Researcher: Arg14 stands out on this target: a long, positively charged side chain, with the greasy Ile18, Phe22 and Phe26 farther along. What is the target, and what is set against it?

Modeller: The target is holo-[acyl-carrier-protein] synthase from Clostridia, possibly one domain of it. This enzyme attaches the phosphopantetheine arm that acyl carrier protein needs to work.
Target sequence: MRILNGIDIIRISRIKNIIEKFGDKFINRVFLPNEIKYCESRGNKAIHYAVRIAAKEAVAKALGTGISKDISWKDIEVVNNDTGKPEVILHNEAKNVLKRMGGYDVSLSLSHEGNNAVAQVIILIKS
The binder is a 76-residue minibinder.
Starting binder sequence: MKYKVKVEYINDGNGKRVIIDIEEEEDEEEDEEEEDEEVLDEGAEVLEEAVELGFTEEQVDDVFDLIINKLIKVFR

Computed backbone of the complex, before any changes:
């Protein structure tokens, strides 16, 4: 059994500035509809968008691929379960990469403080 | 923090492409929020020029994806 991990930290104000400049054009290129619905329902939406970008980056680091031509922002989805805990759903090539490496569990943790948003990802790999 | 943006537009027999490079510079004397606005404005100008050069809607979307990826990497 192996463990892969990824961590990413992002400044919330800079994500807010990108959103203010490009609006829905940026949002619709990076986030899936359910992510947008969740973030737009929150009081400070910039925080929630920022942690999701950090999460997508952290997953891409843990997979060893990065965000690239083959694995896009939308291939990595952050959802909240019935208790409000964030979880990851992988789509398309990101899902295939996880399967090929023997990945069977992806654990996500999100936090923010001040102007910083952080995401940590752990992937369990079956030997 | 100041940013330098380099853009190259390519229109040859293989289609239309754009190369975008955004680099941080060590000039800390300027207002950070003003510098962010400048690089964001340049990104928007790249999209406008791609349309004027006759890039298809799909090609403009690809240019925007490049801009987004570069901005997120730089604006950490």
């Amino acid at each position: 059994m192996r463990i892969l991990n990824g961590i990413d930290i992002i400044r919330i104000s800079r994500i807010k500035n990108i959103i203010e400049k490009f609006g829905d054009k940026f949002i619709n290129r990076v986030f899936l509809p359910n992510e947008i619905k969740y973030c737009e329902s929150r009081g400070n939406k910039a925080i929630h968008y920022a942690v999701r970008i950090a999460a997508k980056e952290a997953v891409a680091k843990a997979l060893g691929t990065g965000i690239s031509k083959d694995i896009s922002w939308k291939d990595i989805e952050v959802v909240n379960n019935d208790t409000g805990k964030p979880e990851v759903i992988l789509h398309n090539e990101a899902k295939n990469v996880l399967k090929r490496m023997g990945g069977y569990d992806v654990s996500l943790s999100l936090s923010h403080e001040g102007n910083n948003a952080v995401a940590q990802v752990i992937i369990l790999i079956k030997s | 923090m100041k940013y330098k943006v380099k853009v190259e537009y390519i229109n040859d027999g293989n289609g239309k492409r754009v190369i975008i490079d955004i680099e941080e510079e060590e000039d800390e004397e300027e207002d950070e929020e003003e510098e962010d606005e400048e690089v964001l404005d340049e990104g928007a100008e790249v999209l406008e020029e791609a349309v004027e050069l006759g890039f298809t809607e799909e090609q403009v979307d690809d240019v925007f994806d490049l801009i987004i990826n570069k901005l997120i990497k730089v604006f950490r």
Every structure and outcome here is computed; no experiment has tested any of these effects.

Researcher: How does the starting binder meet that site in the model?

Modeller: Helix 1 of the binder brings acids: Glu32 and Asp36 pair with the target's Arg14, and Asp41 with its Lys21. Helix 2 brings Phe64, Ile68, Leu71 and Ile72 to the target's greasy surface, while Asp61 and Asp65 pair with its Arg29. At the binder's tail, Phe75 lies against the target's Arg14 and Ile18, and Arg76 pairs with its Asp8 and Glu57. Each trial alters the template, meaning the best-ranked design so far.

Researcher: Consider p.Leu40Phe with p.Phe64Tyr. Binder Leu40 rests on the target's Asn17, Ile18 and Lys21; binder Phe64 covers its Phe22, Lys25, Phe26 and Arg29. Do the replacements raise, lower or preserve binding?

Modeller: They lower it, by prediction, and the template stays. The model gives neither new side chain a trustworthy position, so new contacts can't be read. One possible reason is that Tyr64 brings a polar hydroxyl to a largely greasy spot.

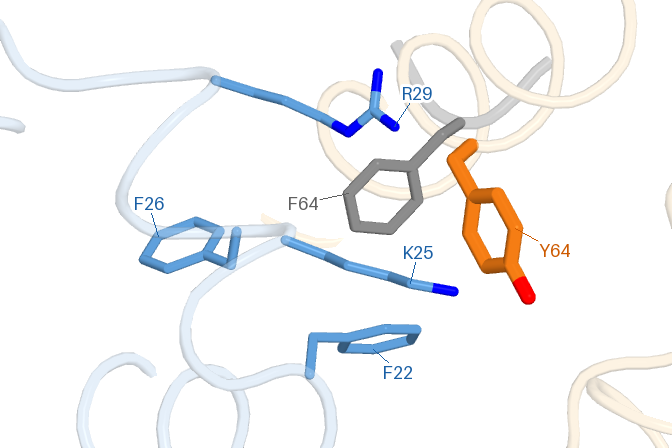
Binder p.Phe64Tyr beside target Phe22, Lys25, Phe26 and Arg29, with the old side chain gray, the new one orange and the target's residues blue. Dashes in these pictures mark polar contacts in a single prediction; only those that persist from model to model count as bonds in the text.

Researcher: Next, p.Leu47Phe, p.Phe64Trp and p.Arg76Asp. Binder Leu47 only grazes the target's Phe22, Phe64 is as before, and Arg76 pairs with the target's Asp8 and Glu57. Is this variant better, worse or the same as the template?

Modeller: Worse, the model predicts, so the template is unchanged. Again the new side chains can't be placed reliably. Asp76 may contribute, since it would put a negative charge where the target already has two acids.

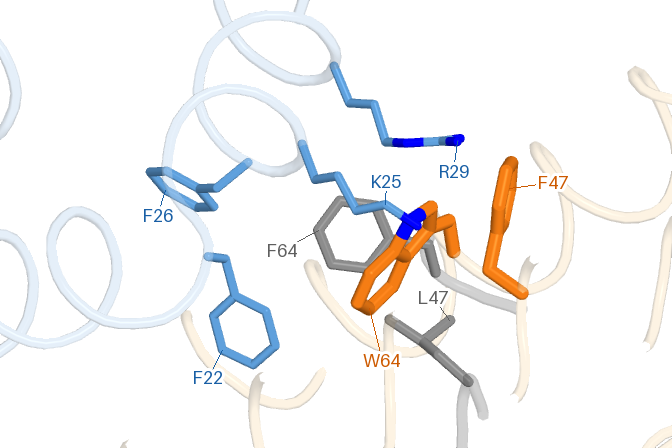
Binder p.Phe64Trp and p.Leu47Phe, drawn with target Phe22, Lys25, Phe26 and Arg29.

Researcher: What's the verdict on p.Asp41Val with p.Ala44Val? Binder Asp41 has a salt bridge to the target's Lys21, and Ala44 lightly brushes its Lys21 and Phe22.

Modeller: Unfavourable, with weaker binding predicted; neither replacement is kept. Their modelled positions are too uncertain to interpret. Valine has no charge to offer Lys21, which may explain part of the loss.

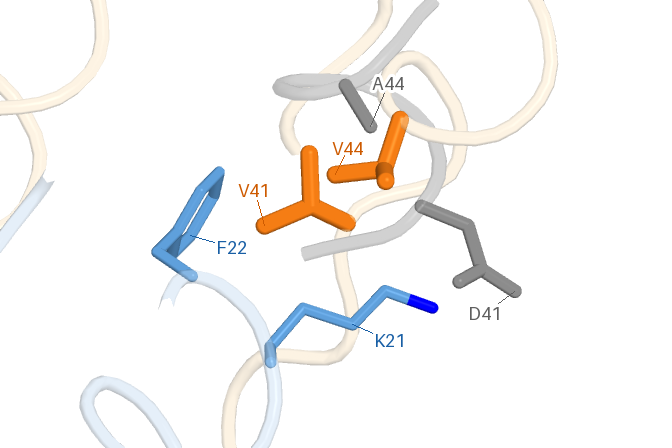
Binder p.Asp41Val and p.Ala44Val near target Lys21 and Phe22.

Researcher: Now p.Asp27Gly and p.Asp36His. Binder Asp27 has no lasting partner on the target; Asp36 has a salt bridge to the target's Arg14 and a hydrogen bond to its Asn17. Does the variant gain or lose affinity?

Modeller: It is predicted to gain affinity, and both replacements enter the template. His36 now hydrogen-bonds to the target's Arg14 and lies against it, while binder Glu33 picks up a hydrogen bond to the target's Asn17. Gly27 still touches nothing. The histidine ring's broader surface against Arg14 may help, though the pair was not separated.

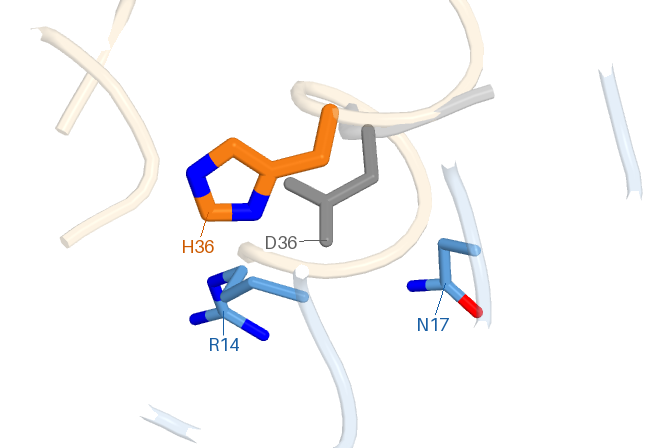
Binder p.Asp36His facing target Arg14 and Asn17.

Researcher: Consider p.Leu40His with p.Phe75Ser. Binder Leu40 still covers the target's Asn17, Ile18 and Lys21, and Phe75 its Arg14 and Ile18. Is binding raised, lowered or preserved?

Modeller: Lowered, and by a wide margin in the predictions. The template carries on without them. No reliable position emerges for either side chain. Histidine is more polar than leucine, a plausible drawback beside Ile18.

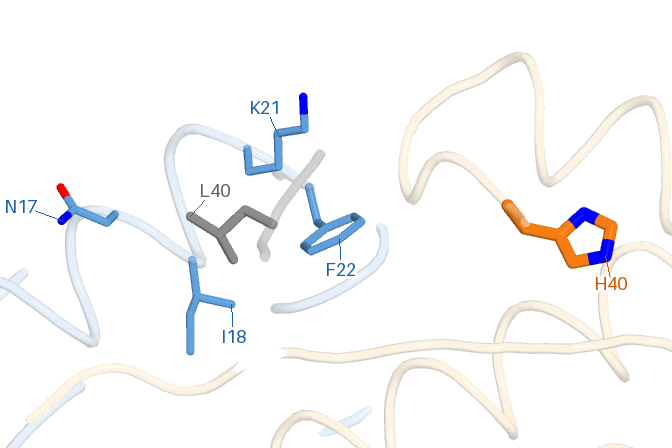
Binder p.Leu40His, laid onto the earlier design's pose, near target Asn17, Ile18, Lys21 and Phe22.

Researcher: And p.Glu33Met with p.Asp65Val? Binder Glu33 has a salt bridge to the target's Arg14 and a hydrogen bond to its Asn17; Asp65 has a salt bridge to its Arg29. Better, worse or the same?

Modeller: Worse, according to the model, and the template stands. Met33 finds no lasting partner, and Val65 merely rests on the target's Arg29. The backbone of binder Arg76 gains a hydrogen bond to the target's Arg14. The likely cost is two lost charge pairs with arginines.

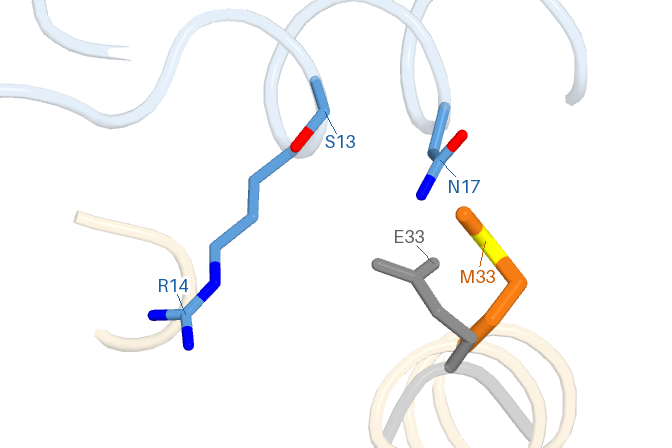
Binder p.Glu33Met near target Ser13, Arg14 and Asn17.

Researcher: What's the verdict on p.Phe64Tyr with p.Phe75Leu? Both phenylalanines keep the contacts already described.

Modeller: Unfavourable, with much weaker binding predicted; neither is adopted. The new contacts can't be read with confidence. Tyr64's hydroxyl among greasy neighbours is again a candidate reason, but Leu75 could matter too.

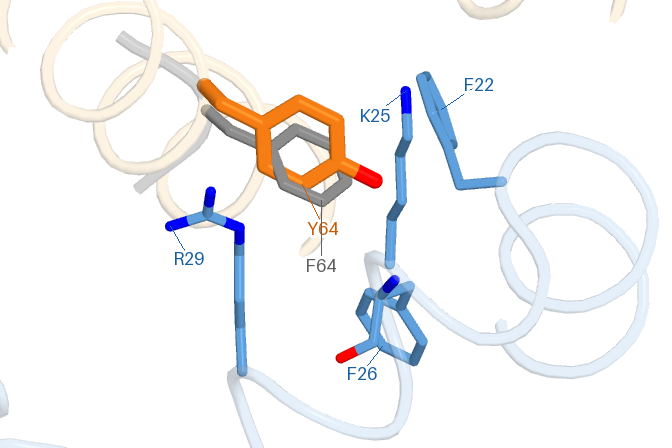
Binder p.Phe64Tyr, paired in this variant with p.Phe75Leu, by target Phe22, Lys25, Phe26 and Arg29.

Researcher: A broader set: p.Leu40Met, p.Phe64Tyr, p.Leu71Tyr and p.Phe75Trp. Binder Leu71 lies against the target's Phe22; the other three have the contacts already given. Does this variant gain or lose affinity?

Modeller: It is predicted to lose a great deal, so the template is untouched. None of the four side chains has a dependable position. Several changes of size at once may spoil the fit, but the blame can't be divided.

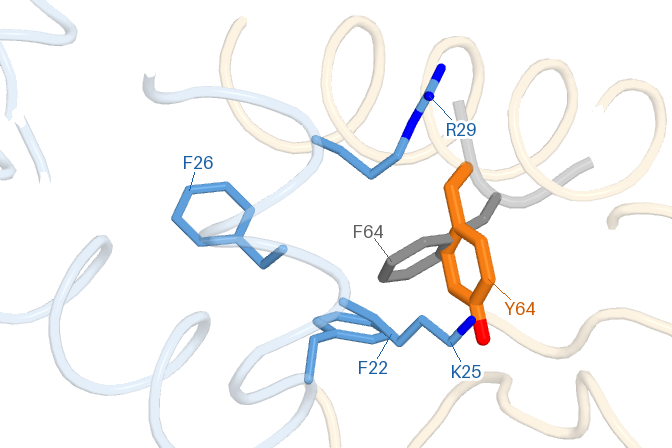
Binder p.Phe64Tyr, within the four-replacement variant, by target Phe22, Lys25, Phe26 and Arg29.

Researcher: Consider a smaller set, p.Leu40Met, p.Phe64Tyr and p.Phe75Tyr, with the same starting contacts at all three positions. Does it raise, lower or preserve binding?

Modeller: It lowers binding severely in the predictions, and the template holds. The model is again unsure where the new side chains sit. Two added hydroxyls may suit this partly greasy surface poorly.

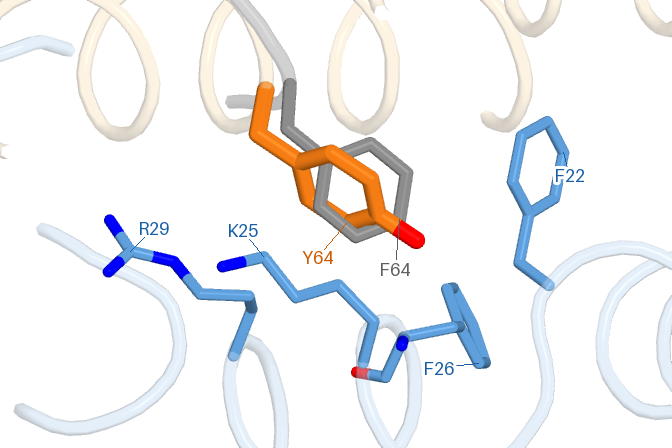
Binder p.Phe64Tyr, within the three-replacement variant, by target Phe22, Lys25, Phe26 and Arg29.

Researcher: Can you tell me whether p.Ile72Leu with p.Phe75Ile is better, worse or the same? Binder Ile72 sits against the target's Phe26, Ile53 and Trp73, and Phe75 against its Arg14 and Ile18.

Modeller: Better, by prediction, and both join the template. Leu72 keeps all three contacts, while Ile75 only skims the target's Arg14. Elsewhere, the side chain of binder Lys73 hydrogen-bonds to the backbone of the target's Ile67, and that of Arg76 to the backbone of Ile9. Arg76 also touches the target's Ile10 and moves clear of its like-charged Lys61, though binder Leu71 leaves Phe22. The better-placed Arg76 may account for the gain.

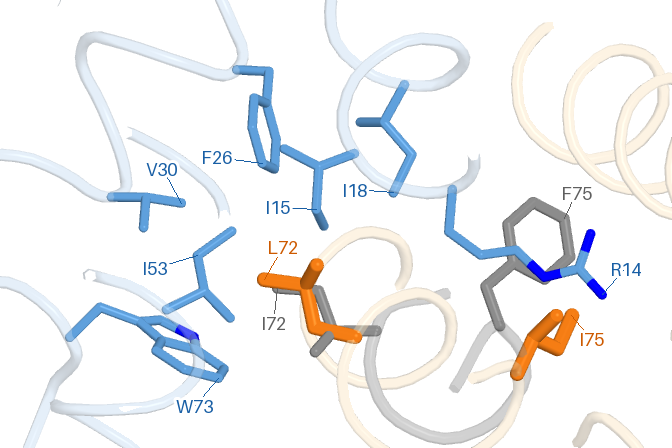
Binder p.Ile72Leu and p.Phe75Ile among target Arg14, Ile15, Ile18, Phe26, Val30, Ile53 and Trp73.

Researcher: What's the verdict on p.Glu32Arg with p.Glu33Ala? Binder Glu32 has salt bridges to the target's Arg11 and Arg14; Glu33 hydrogen-bonds to its Ser13 and Asn17.

Modeller: Unfavourable: binding is predicted to be far weaker, and the template is kept. Arg32 ends up near the target's Arg11, and Ala33 has no lasting partner. Binder Leu71 does regain the target's Phe22. Repulsion between like charges is the probable problem, with Ala33's losses alongside.

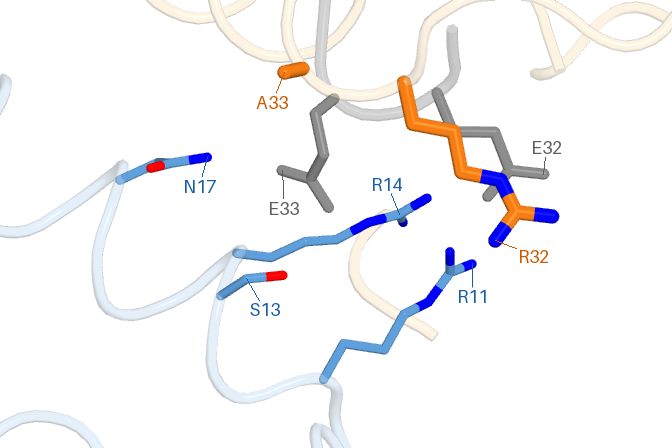
Binder p.Glu32Arg and p.Glu33Ala near target Arg11, Ser13, Arg14 and Asn17.

Researcher: Now p.His36Gln, p.Leu72Asp and p.Arg76Pro. Binder His36 lies against the target's Arg14 and Asn17 and hydrogen-bonds to Asn17. Leu72 covers its Phe26, Ile53 and Trp73, and Arg76 pairs with its Asp8 and Glu57. Is affinity gained or lost?

Modeller: Lost, and heavily, in the predictions; the template goes forward unaltered. The new contacts are not modelled reliably. A charged aspartate is a poor match for the greasy surroundings of position 72, which probably contributes.

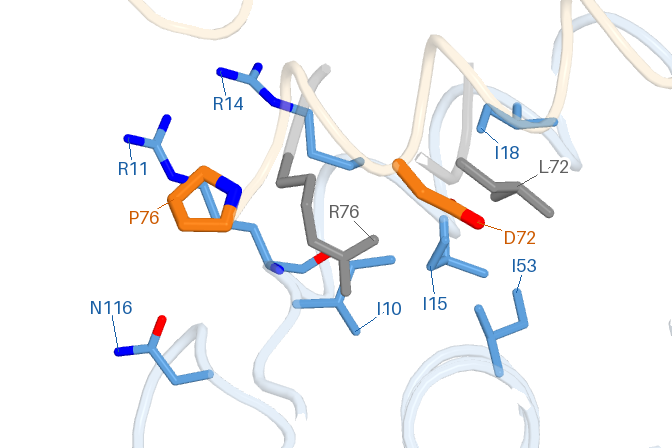
Binder p.Leu72Asp and p.Arg76Pro, laid onto the earlier design's pose, near target Ile10, Arg11, Arg14, Ile15, Ile18, Ile53 and Asn116.

Researcher: Consider p.His36Gln again, this time with p.Asp65Tyr. Binder His36 has the contacts just given, and Asp65 its salt bridge to the target's Arg29. Raised, lowered or preserved?

Modeller: Lowered, the model suggests, so neither is retained. Gln36 keeps the old contacts and adds a side-chain hydrogen bond to the backbone of the target's Arg14. Tyr65 lies against the target's Arg29 and Trp73. Binder Ile75 now rests on Arg14, but Ile68 leaves Arg29 and Lys73 loses its bond to Ile67. Uncharged Tyr65 can't replace the salt bridge, which may outweigh the gains.

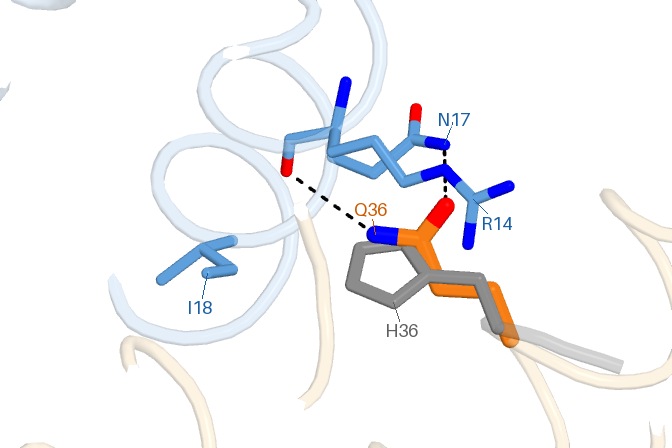
Binder p.His36Gln near target Arg14, Asn17 and Ile18.

Researcher: Is p.Glu33Asp with p.Asp65Glu and p.Leu72Ile better, worse or the same? Binder Glu33 hydrogen-bonds to the target's Ser13 and Asn17, Asp65 pairs with its Arg29, and Leu72 covers its Phe26, Ile53 and Trp73.

Modeller: Far worse, by prediction; the template remains. Asp33 only skims the target's Arg11, Ser13 and Arg14. Glu65 keeps the salt bridge, and Ile72 loses only Ile53. Binder Leu47 and Leu71 gain the target's Phe22, while Arg76 leaves Ile10. Asp33's shorter side chain may cost its hydrogen bonds, but the contacts hardly explain so large a drop.

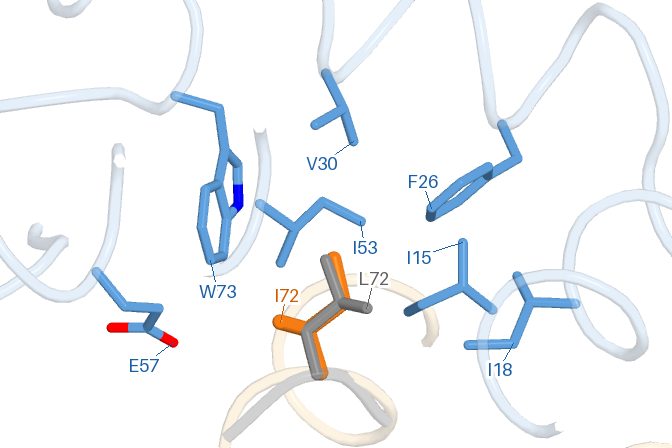
Binder p.Leu72Ile among target Ile15, Ile18, Phe26, Val30, Ile53, Glu57 and Trp73.

Researcher: What's the verdict on p.Gly43Ile, p.Asp61Asn, p.Asn69Ile and p.Ile75Phe? Binder Gly43 touches nothing lasting, Asp61 pairs with the target's Arg29, Asn69 hydrogen-bonds to its Trp73, and Ile75 skims its Arg14.

Modeller: Favourable: binding is predicted to improve, and all four enter the template, returning position 75 to phenylalanine. Ile43 meets the target's Phe22; Asn61 hydrogen-bonds to Lys25 and lies on Arg29; Ile69 covers Ile67, Ser68 and Trp73; Phe75 lies on Arg14. Binder Leu40 and Ala44 also reach Phe22, and Ile68 reaches Val30. In exchange, Leu72 leaves Phe26, Lys73 loses Ile67 and Arg76 leaves Ile10. Added greasy contact is the likeliest benefit, shared among several replacements.

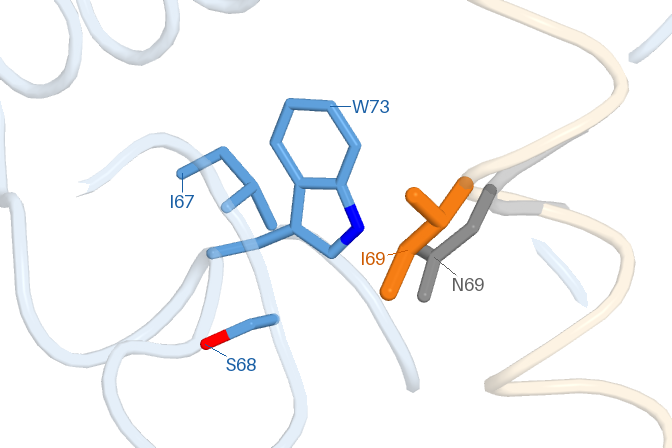
Binder p.Asn69Ile beside target Ile67, Ser68 and Trp73.

Researcher: And p.Glu37Gln, p.Leu66Asp and p.Leu72Ile? Binder Glu37 brushes the target's Asn17, Leu66 lies against its Lys69, and Leu72 against its Ile53 and Trp73. Does the variant gain or lose affinity?

Modeller: It gains affinity in the predictions, and all three are carried forward, returning position 72 to isoleucine. Gln37 hydrogen-bonds to the target's Asn17, Asp66 only skims Lys69, and Ile72 recovers Phe26 while keeping Ile53 and Trp73. Binder Leu40 lets go of Phe22. Gln37's new hydrogen bond may help, but no single replacement can claim the gain.

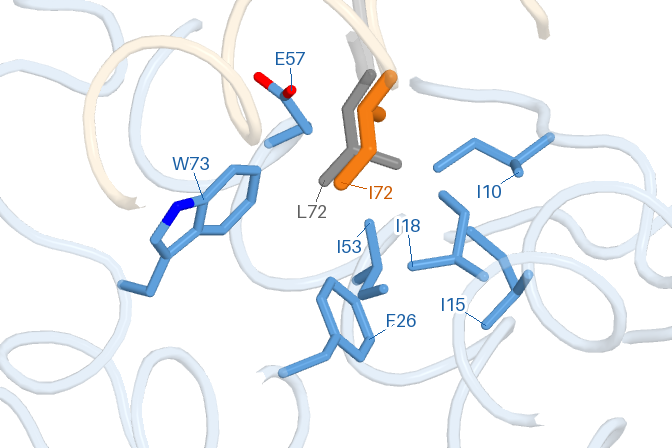
Binder p.Leu72Ile among target Ile10, Ile15, Ile18, Phe26, Ile53, Glu57 and Trp73.

Researcher: Consider p.His36Asp with p.Leu71Trp. Binder His36 touches the target's Arg14 and Asn17, and Leu71 its Ile18. Is binding raised, lowered or preserved?

Modeller: Lowered by a large margin, the model predicts, and the template stays put. Asp36 pairs with the target's Arg14 and hydrogen-bonds to Asn17. Trp71 covers Arg14 and Ile18, and its backbone hydrogen-bonds to Arg14, as does that of binder Val74. Binder Ile68 trades the target's Val30 for Phe22, and Ile72 adds Ile18. But binder Glu32 and Glu33 both lose their salt bridges to Arg14, a possible reason for the drop.

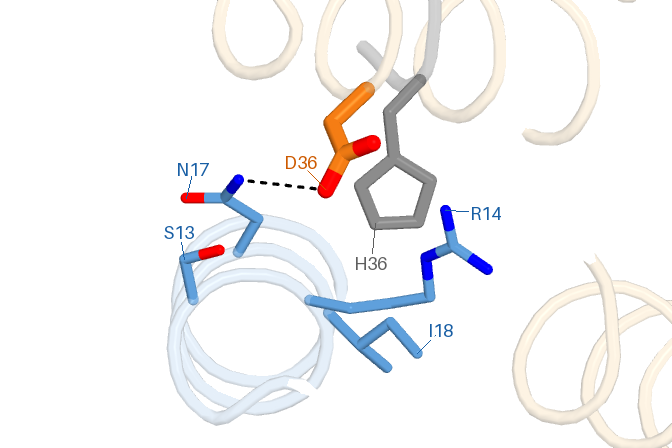
Binder p.His36Asp near target Ser13, Arg14, Asn17 and Ile18.

Researcher: Is p.Phe64Ala with p.Phe75Tyr and p.Arg76Lys better, worse or the same? Binder Phe64 covers the target's Phe22, Lys25, Phe26 and Arg29, and Phe75 its Arg14. Arg76 pairs with its Asp8 and hydrogen-bonds to Ile9 and Arg11.

Modeller: Far worse, in the predictions, so the template is not changed. Ala64 only grazes the target's Arg29. Tyr75 still rests on Arg14. Lys76 pairs with Asp8 and Glu57 and keeps backbone bonding to Arg11, but sits near the like-charged Lys61. Binder Ile68 also loses Val30 and Trp73. Alanine is probably too small to fill phenylalanine's place.

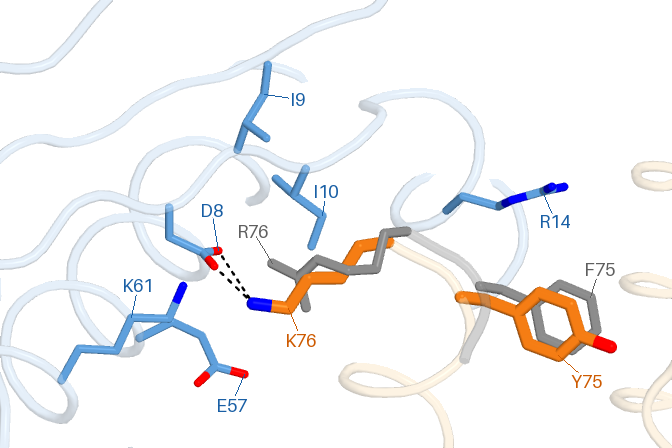
Binder p.Arg76Lys and p.Phe75Tyr near target Asp8, Ile9, Ile10, Arg14, Glu57 and Lys61.

Researcher: Which design ranks best overall, then?

Modeller: The one carrying p.Asp27Gly, p.Asp36His, p.Glu37Gln, p.Gly43Ile, p.Asp61Asn, p.Leu66Asp and p.Asn69Ile. It is predicted to bind far better than the start.
Final binder sequence: MKYKVKVEYINDGNGKRVIIDIEEEEGEEEDEEEEHQEVLDEIAEVLEEAVELGFTEEQVNDVFDDIIIKLIKVFR

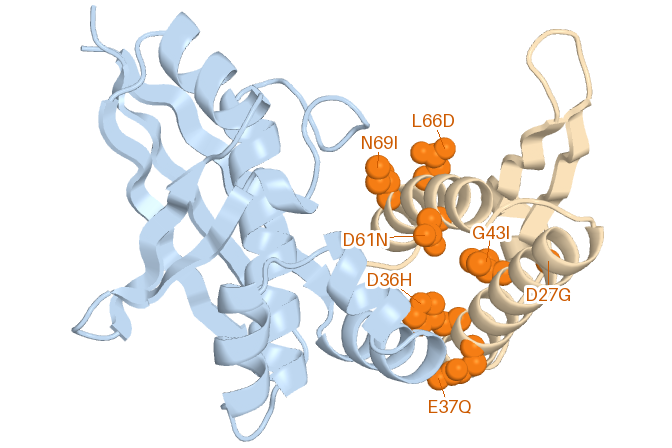
The whole final complex, with the target pale blue, the binder pale orange and the side chains that differ from the start as orange spheres.

Researcher: What does this target want from a binder?

Modeller: The predictions favor acids facing its arginines. Glu32 and Glu33 on the binder serve Arg11 and Arg14, and Asp65 serves Arg29; every variant altering them ranks lower, though always with other changes present. Asp41 does the same for Lys21, on thinner evidence. At position 36, histidine is favored over aspartate or glutamine, again only in combinations.

They also favor greasy side chains over the target's Phe22, Phe26, Ile53 and Trp73. Phenylalanine at 64 and leucine at 40 outrank every substitute tried, but never in isolation. Position 72 accepts isoleucine or leucine, and aspartate there looks unwise. Leucine at 71 is safer than tyrosine or tryptophan. Isoleucine at 43 and 69 arrives in a favorable group, as does glutamine at 37. Position 75 accepts phenylalanine or isoleucine, while serine, leucine, tyrosine and tryptophan appear only in poorer variants.

At the tail, arginine at 76 is the favored partner for Asp8; aspartate, proline and lysine all fall in weaker combinations. So avoid positive charge facing Arg11, polar groups in the greasy patch, and small residues where Phe64 sits. Single replacements would show which of these preferences stand alone.